# Nanobody variants against holo-[acyl-carrier-protein] synthase

Target, holo-[acyl-carrier-protein] synthase: MKYMINGLGTDIIEIERIQSVNKDDRLARRILSDEELAKYMSIKNTERKLEYLAGRFAGKEAYAKALGTGIGALNFKHIEILNDDDGKPYIVNTNSLISISHSKQYATATVIIMSDN

Starting nanobody binder, numbered sequentially along the chain: QLQLVESGGGLVQPGGSLRLSCAASGFTIDDIIMAWVRQPHGKGLEYIATILVLLGNTWYSDSVKGRFTISRDNAKNTLYLQMNSLKPEDTAMYYCARLSPSSSSPPIDYKGQGTQVTVSS

The two are predicted to dock like this:
Amino acid sequence: MKYMINGLGTDIIEIERIQSVNKDDRLARRILSDEELAKYMSIKNTERKLEYLAGRFAGKEAYAKALGTGIGALNFKHIEILNDDDGKPYIVNTNSLISISHSKQYATATVIIMSDN
Amino acid sequence: QLQLVESGGGLVQPGGSLRLSCAASGFTIDDIIMAWVRQPHGKGLEYIATILVLLGNTWYSDSVKGRFTISRDNAKNTLYLQMNSLKPEDTAMYYCARLSPSSSSPPIDYKGQGTQVTVSS
């Protein structure tokens, strides 16, 4: 099987910026899928909740950049990023690779969109 | 009653500029995704600019990127579209829209009556 790279996108976001607009979980409720939101709500540590949200935002932005169409026609909730049994993130129903990293201040994500041949 | 009222359309020469406004009432725009969409005569809707109001992040179609700017004034509950370097191909009815978060595609939850933009020499 031969894979071709059809797109590459990356994004970086300050976690403090995410925190500043997420009062009462407003941002989380707007951009997370139902399954993502359930995971978000299950996280008890406040700092880890914000890391999760920031990472998902960066991932969705990176995916939109990799498509080259921008997020404009896309629903943020429809770009669903879950973890497999090994804890590795993946974008549901896509032929893509995603990696998400955090520091204390930033979350970043990179997405590669592939095709079969 | 939810309302979106567009204004600022008109007739303009190629290369000109217009600023569209969209006054929202019955809801606040600050925690939702807002968009400008357009419909050329006899054709389908085209999404041209989108804003995630909470963060201020914006996205543009390739057809308008670099020429159009979406913005908002949350205190006035108003969305704007600055249109520069207008082309005849930009001739369309322009609608302000609220996007629904609840479906698998980004359906328009509510759309205004529109304002006509005509670019002709």

All structures and binding outcomes here are computed predictions rather than measurements.

## Variant 1

Q: Binder Trp59, just past CDR2, hydrogen-bonds to target Glu61 and lies against Gly70, Ile71 and Phe76. Binder Pro107, in CDR3, has no stable contact. What is your best estimate: does p.Trp59Tyr with p.Pro107Val strengthen, weaken or preserve binding?

A: Strengthens, by this prediction, and both changes enter the parent sequence. Tyr59 keeps the hydrogen bond and packs against target Glu61, Ile71, Leu74 and Phe76, while Val107 finds no steady partner. The smaller ring may fit better, but neither change can be credited alone.

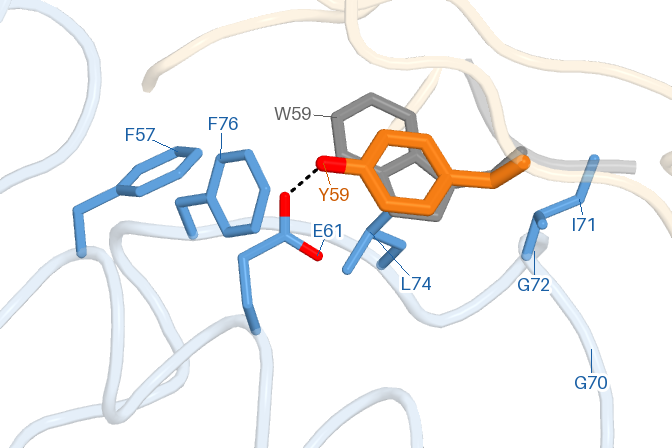
Binder p.Trp59Tyr, old side chain gray and new orange, with target residues including Glu61, Ile71, Leu74 and Phe76 in blue. In every panel, a dashed line is a polar contact in that particular model; the text counts only contacts that most of the models share.

## Variant 2

Q: Binder Leu55, in CDR2, nestles among target Arg17, Val21, Leu27 and Phe57, with a backbone hydrogen bond to Arg17. Binder Ser103, in CDR3, grazes target His78. Claim: p.Leu55Val with p.Ser103Arg improves on the parent sequence. Agree or disagree?

A: Disagree; predicted binding is worse, and no reliable bound arrangement emerges. Valine may be too short for this hydrophobic patch, though the arginine could also be responsible.

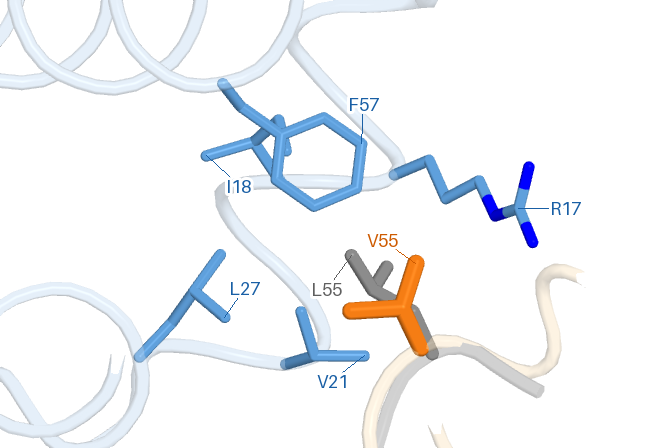
Binder p.Leu55Val with target Arg17, Val21, Leu27 and Phe57.

## Variant 3

Q: Binder Asn57, in CDR2, hydrogen-bonds to target Arg17 and Glu61. Binder Pro101, in CDR3, brushes target Arg30 and Lys77. In your opinion, does p.Asn57Glu with p.Pro101Trp push affinity up or down?

A: Sharply down, in the prediction, with the binder's placement uncertain. Glutamate might repel target Glu61, or tryptophan might crowd the interface; the effects cannot be separated.

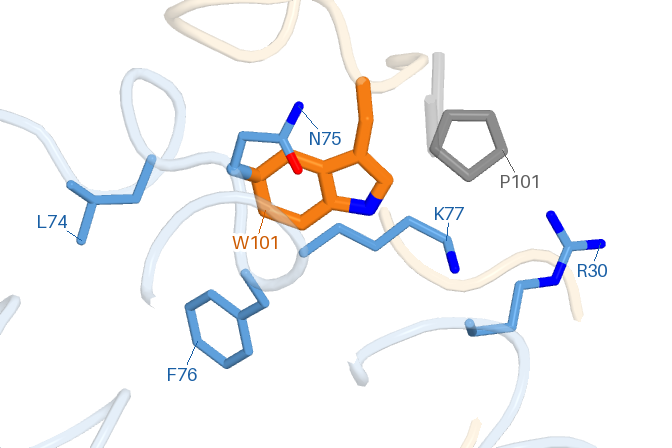
Binder p.Pro101Trp with target Arg30, Phe76 and Lys77.

## Variant 4

Q: Binder Tyr59 hydrogen-bonds to target Glu61 and rests against Ile71, Leu74 and Phe76. Is binding worse or better with p.Tyr59Phe?

A: Far worse, as modelled, with no dependable picture of the complex. Phenylalanine lacks only the hydroxyl, which suggests that the bond to target Glu61 helps anchor the binder.

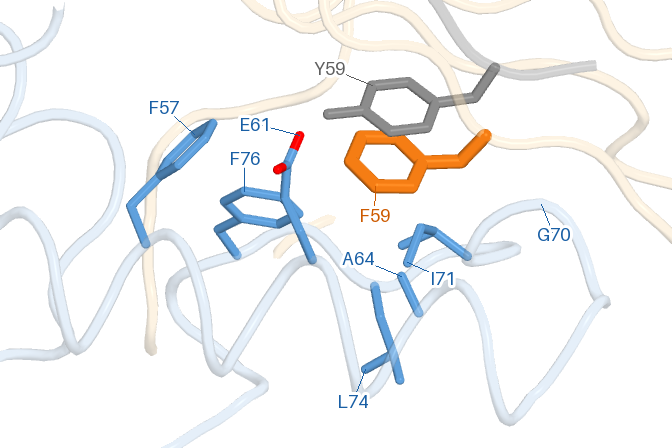
Binder p.Tyr59Phe with target Glu61, Ile71, Leu74 and Phe76.

## Variant 5

Q: In the binder's CDR3, Pro101 lightly meets target Arg30 and Lys77, while Ser105 has no lasting contact. After p.Pro101Val and p.Ser105Gly, how well does this binder bind?

A: It is expected to bind far less well, and its position is unresolved. Removing a rigid proline while adding a flexible glycine may loosen the loop, but the sparse contacts do not explain the loss.

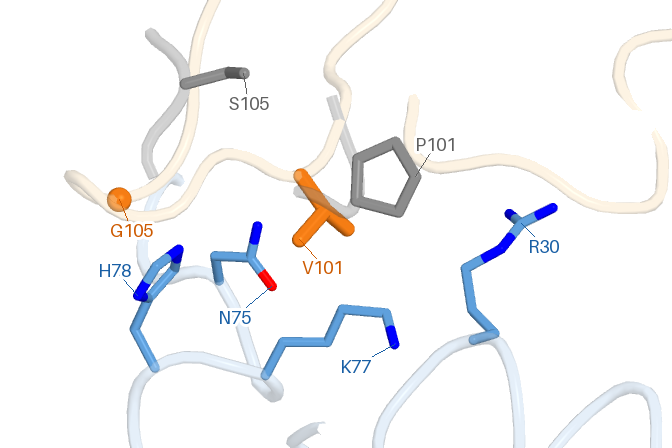
Binder p.Pro101Val and p.Ser105Gly with target Arg30, Asn75, Lys77 and His78.

## Variant 6

Q: Binder Ser102 and Ser103, in CDR3, skim target Lys77 and His78 respectively. Would you estimate that p.Ser102Met with p.Ser103Tyr strengthens, weakens or preserves binding?

A: Weakens, by this prediction. Met102 has no steady partner, Tyr103 makes a backbone hydrogen bond to target Asn75, and binder Pro106 settles against target Ala73, Leu74 and Asn75. These added contacts leave the decline unexplained.

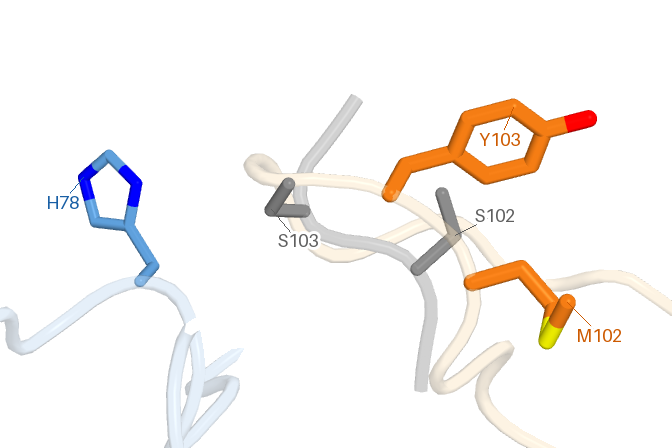
Binder p.Ser102Met and p.Ser103Tyr with target His78.

## Variant 7

Q: Binder Tyr59 lies against target Ile71, Leu74 and Phe76 while hydrogen-bonding to Glu61. Claim: p.Tyr59Met gives a better binder than the parent sequence. Agree or disagree?

A: Disagree; computed binding is much worse, and the binder cannot be placed reliably. Methionine is hydrophobic but offers neither a rigid ring nor a donor for target Glu61, which probably accounts for the drop.

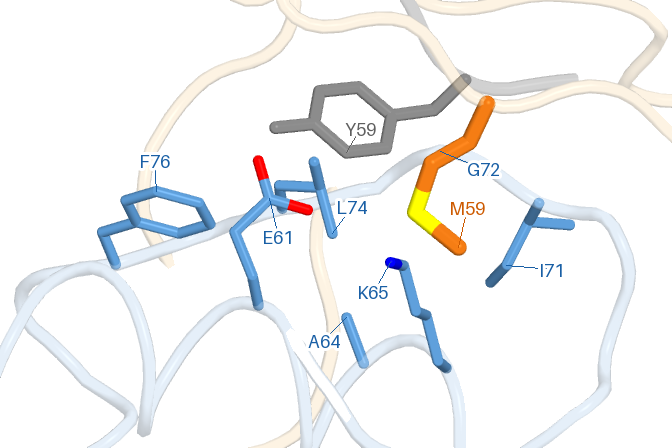
Binder p.Tyr59Met with target Glu61, Ile71, Leu74 and Phe76.

## Variant 8

Q: Binder Ser105, in CDR3, makes no consistent target contact. In your view, does p.Ser105Gln push affinity up or down?

A: Neither direction, the prediction suggests, so the parent sequence keeps serine. Gln105 only grazes target His78. This position probably lies at the rim, where a longer polar side chain can remain in water.

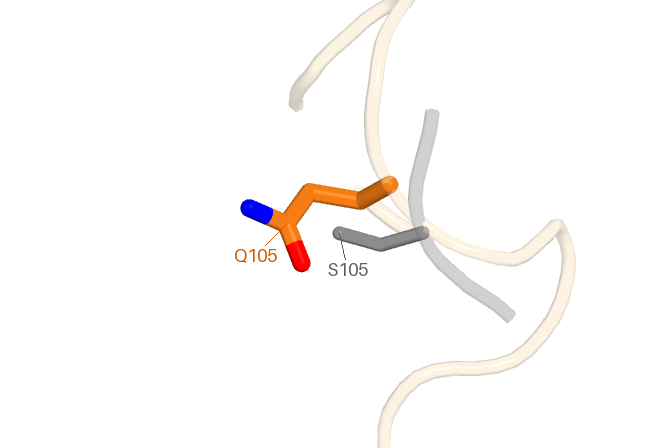
Binder p.Ser105Gln, with no target residue near enough to draw.

## Variant 9

Q: Binder Ile33, in CDR1, makes slight contact with target Arg30. Is binding worse or better with p.Ile33Tyr?

A: Worse, as predicted. Tyr33 brushes target Ala73, Leu74 and Phe76. Binder Ser103 and Ser104 gain backbone hydrogen bonds to target Asn75 and His78, but binder Leu52 and Tyr59 lose their packing against target Phe76. The larger side chain may disturb that hydrophobic cluster.

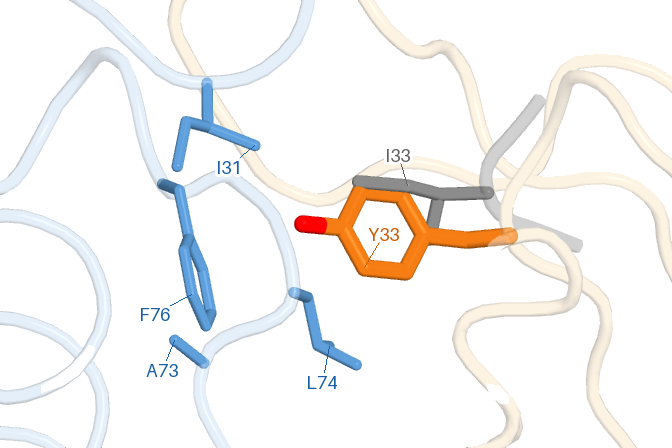
Binder p.Ile33Tyr with target Ile31, Ala73, Leu74 and Phe76.

## Variant 10

Q: Binder Leu54, in CDR2, sits against target Val21, Arg26 and Leu27. After p.Leu54Asp, how well does this binder bind?

A: Probably less well than before, according to the model. Asp54 still meets target Val21 and forms a salt bridge with Arg26, but loses Leu27. The charge pair apparently does not repay the cost of putting a carboxylate on a partly oily surface.

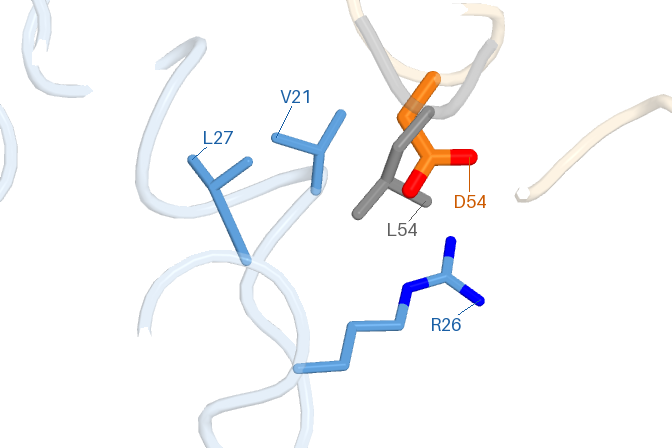
Binder p.Leu54Asp with target Val21, Arg26 and Leu27.

## Variant 11

Q: Binder Tyr59 combines a hydrogen bond to target Glu61 with packing against Ile71, Leu74 and Phe76. By your estimate, does p.Tyr59Leu strengthen, weaken or preserve binding?

A: Weakens it greatly, by this prediction, leaving no trustworthy bound structure. Like phenylalanine and methionine, leucine has no side-chain donor for target Glu61. Tyrosine and tryptophan both do, so hydrophobicity alone seems insufficient here.

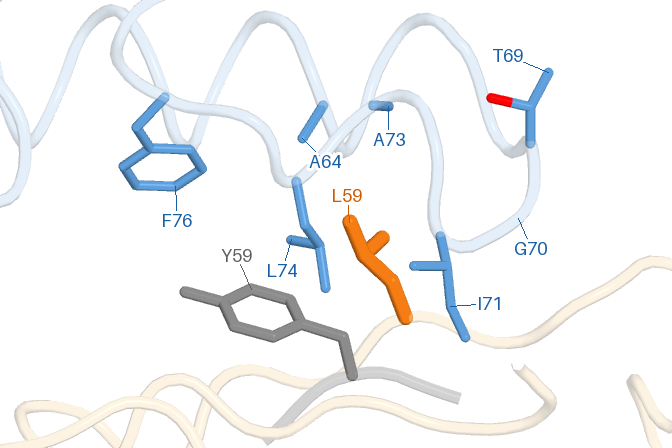
Binder p.Tyr59Leu with target Ala64, Ile71, Leu74 and Phe76.

## Variant 12

Q: Binder Asp31, in CDR1, lies against target Arg26, forming a salt bridge with it and a backbone hydrogen bond to Arg30. Claim: p.Asp31Ile binds better than the parent sequence. Agree or disagree?

A: Disagree; modelled binding is far worse, and the complex's geometry is uncertain. Isoleucine cannot pair with arginine's positive charge, so the change likely removes an electrostatic anchor.

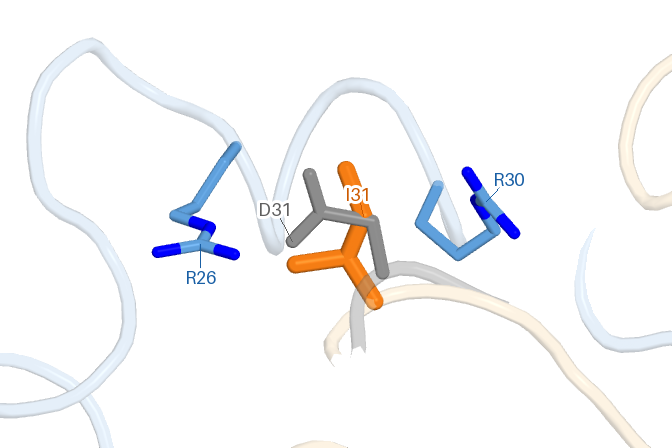
Binder p.Asp31Ile, overlaid on the parent sequence's pose, with target Arg26 and Arg30.

## Variant 13

Q: Binder Pro101 sits just within reach of target Arg30 and Lys77. Do you think p.Pro101Arg pushes affinity up or down?

A: Neither, it seems from the prediction, and the parent sequence stands. Arg101 packs against target Arg30 despite their like charges. Binder Thr50 gains contact with target Leu74, while binder Asp31 loses its bond to target Arg30 and binder Leu52 leaves target Phe76. Gains and losses may cancel; proline itself appears dispensable.

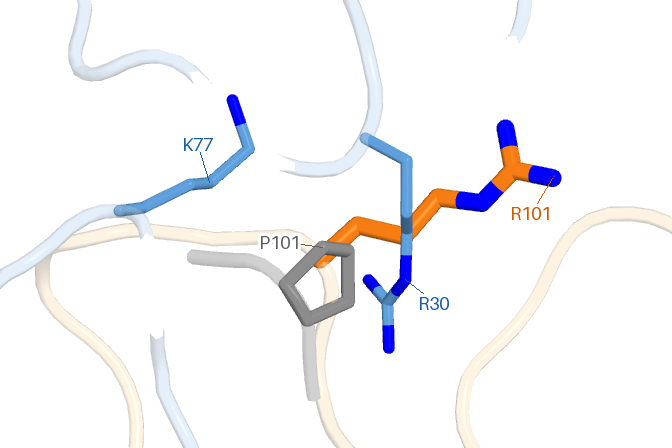
Binder p.Pro101Arg with target Arg30 and Lys77.

## Variant 14

Q: Binder Ile32, in CDR1, makes glancing contact with target Arg30. Is binding worse or better with p.Ile32Ser?

A: Far better, as computed, and the change joins the parent sequence. Ser32 still only grazes target Arg30. Binder Ile33 now packs against target Phe76, which binder Tyr59 releases, and binder Ser102 gains a backbone hydrogen bond to target Asn75. Binder Asp30 loses its salt bridge to target Arg26. The benefit looks indirect: a small polar residue may let the loops settle differently.

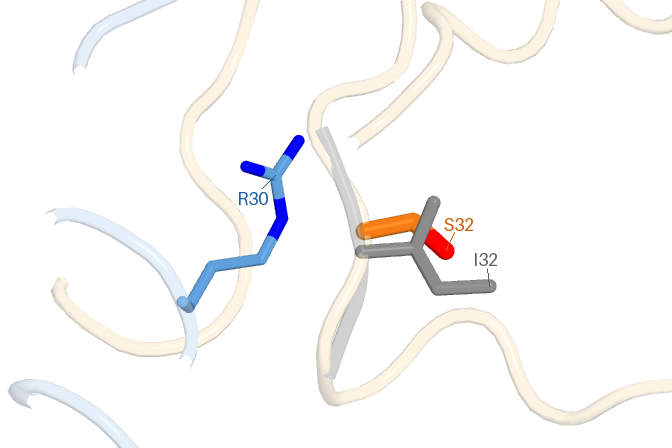
Binder p.Ile32Ser with target Arg30.

## Variant 15

Q: Binder Ser103 now rests against target His78 and makes a backbone hydrogen bond to it. After p.Ser103Leu, how well does this binder bind?

A: It is expected to bind less well. Leu103 has no stable contact, and binder Ser102 loses its bond to target Asn75, although binder Tyr47 and Tyr59 gain packing elsewhere. The bulkier side chain may shift this stretch of CDR3 away from the target.

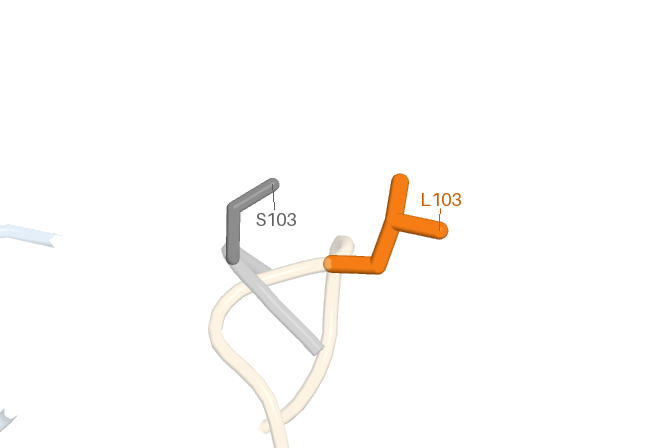
Binder p.Ser103Leu, with the old binder overlaid on the new pose and no target residue close enough to draw.

## Variant 16

Q: Binder Ile33 lies against target Arg30 and Phe76, and binder Ser102 makes a backbone hydrogen bond to target Asn75. What is your estimate: does p.Ile33Arg with p.Ser102Gln strengthen, weaken or preserve binding?

A: Weakens it severely, by this prediction. Arg33 bonds to the backbone of target Ala73 and meets Leu74 and Asn75, while Gln102 merely skims target His78. Despite new CDR1 salt bridges, binder Leu52 leaves target Phe57 and binder Asn57 loses its bond to target Arg17. Either change, or both, may pull the binder out of position.

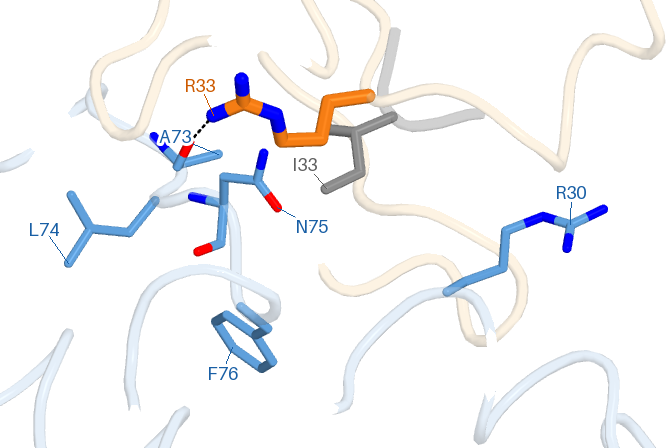
Binder p.Ile33Arg with target Arg30, Ala73, Leu74, Asn75 and Phe76.

## Variant 17

Q: Binder Ser103 engages target His78 through packing and a backbone hydrogen bond. Claim: p.Ser103Pro makes a better binder than the parent sequence. Agree or disagree?

A: Disagree; predicted binding is much worse. Pro103 still contacts target His78 but loses the hydrogen bond, and binder Ile33 parts from target Phe76. Leucine also loses this bond; proline's constrained backbone may distort the loop further.

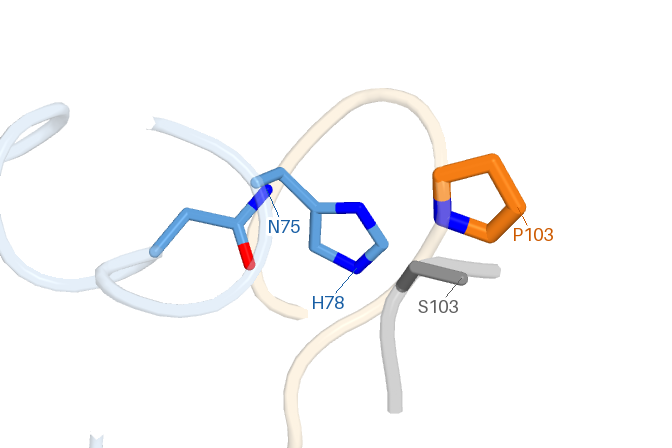
Binder p.Ser103Pro with target Asn75 and His78.

## What the target wants from a binder

The best design carries p.Ile32Ser, p.Trp59Tyr and p.Pro107Val. It is predicted to bind far better than the start, with moderate confidence in its interface.

Its sequence: QLQLVESGGGLVQPGGSLRLSCAASGFTIDDSIMAWVRQPHGKGLEYIATILVLLGNTYYSDSVKGRFTISRDNAKNTLYLQMNSLKPEDTAMYYCARLSPSSSSPVIDYKGQGTQVTVSS

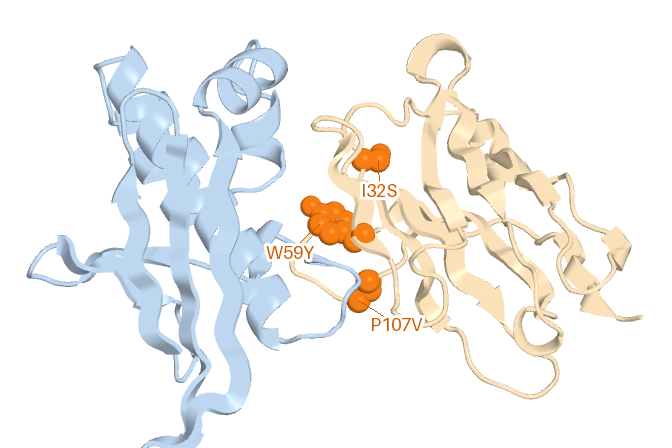
The final complex, with the target pale blue, the binder pale orange and side chains differing from the start as orange spheres.

The predictions favor an aromatic hydrogen-bond donor at binder position 59, facing target Glu61, and an acidic residue at 31, facing target Arg26. They favor hydrophobic side chains at binder positions 52, 54 and 55, covering target Val21, Leu27, Phe57 and Phe76, although only Leu54 is tested alone. Binder Asn57 adds a hydrogen bond to target Arg17.

Around these anchors, the predictions favor modest size in the binder: serine at 32, isoleucine at 33 against target Arg30 and Phe76, and serines at 102 and 103 for backbone bonds to target Asn75 and His78. Arginine at binder position 101 and glutamine at 105 appear tolerated.

They argue against removing the donor at binder position 59 or the charge at 31, placing an acid at 54, enlarging 33, or putting bulk or proline at 103. New contacts alone are a poor guide, since several variants gain them while predicted binding falls.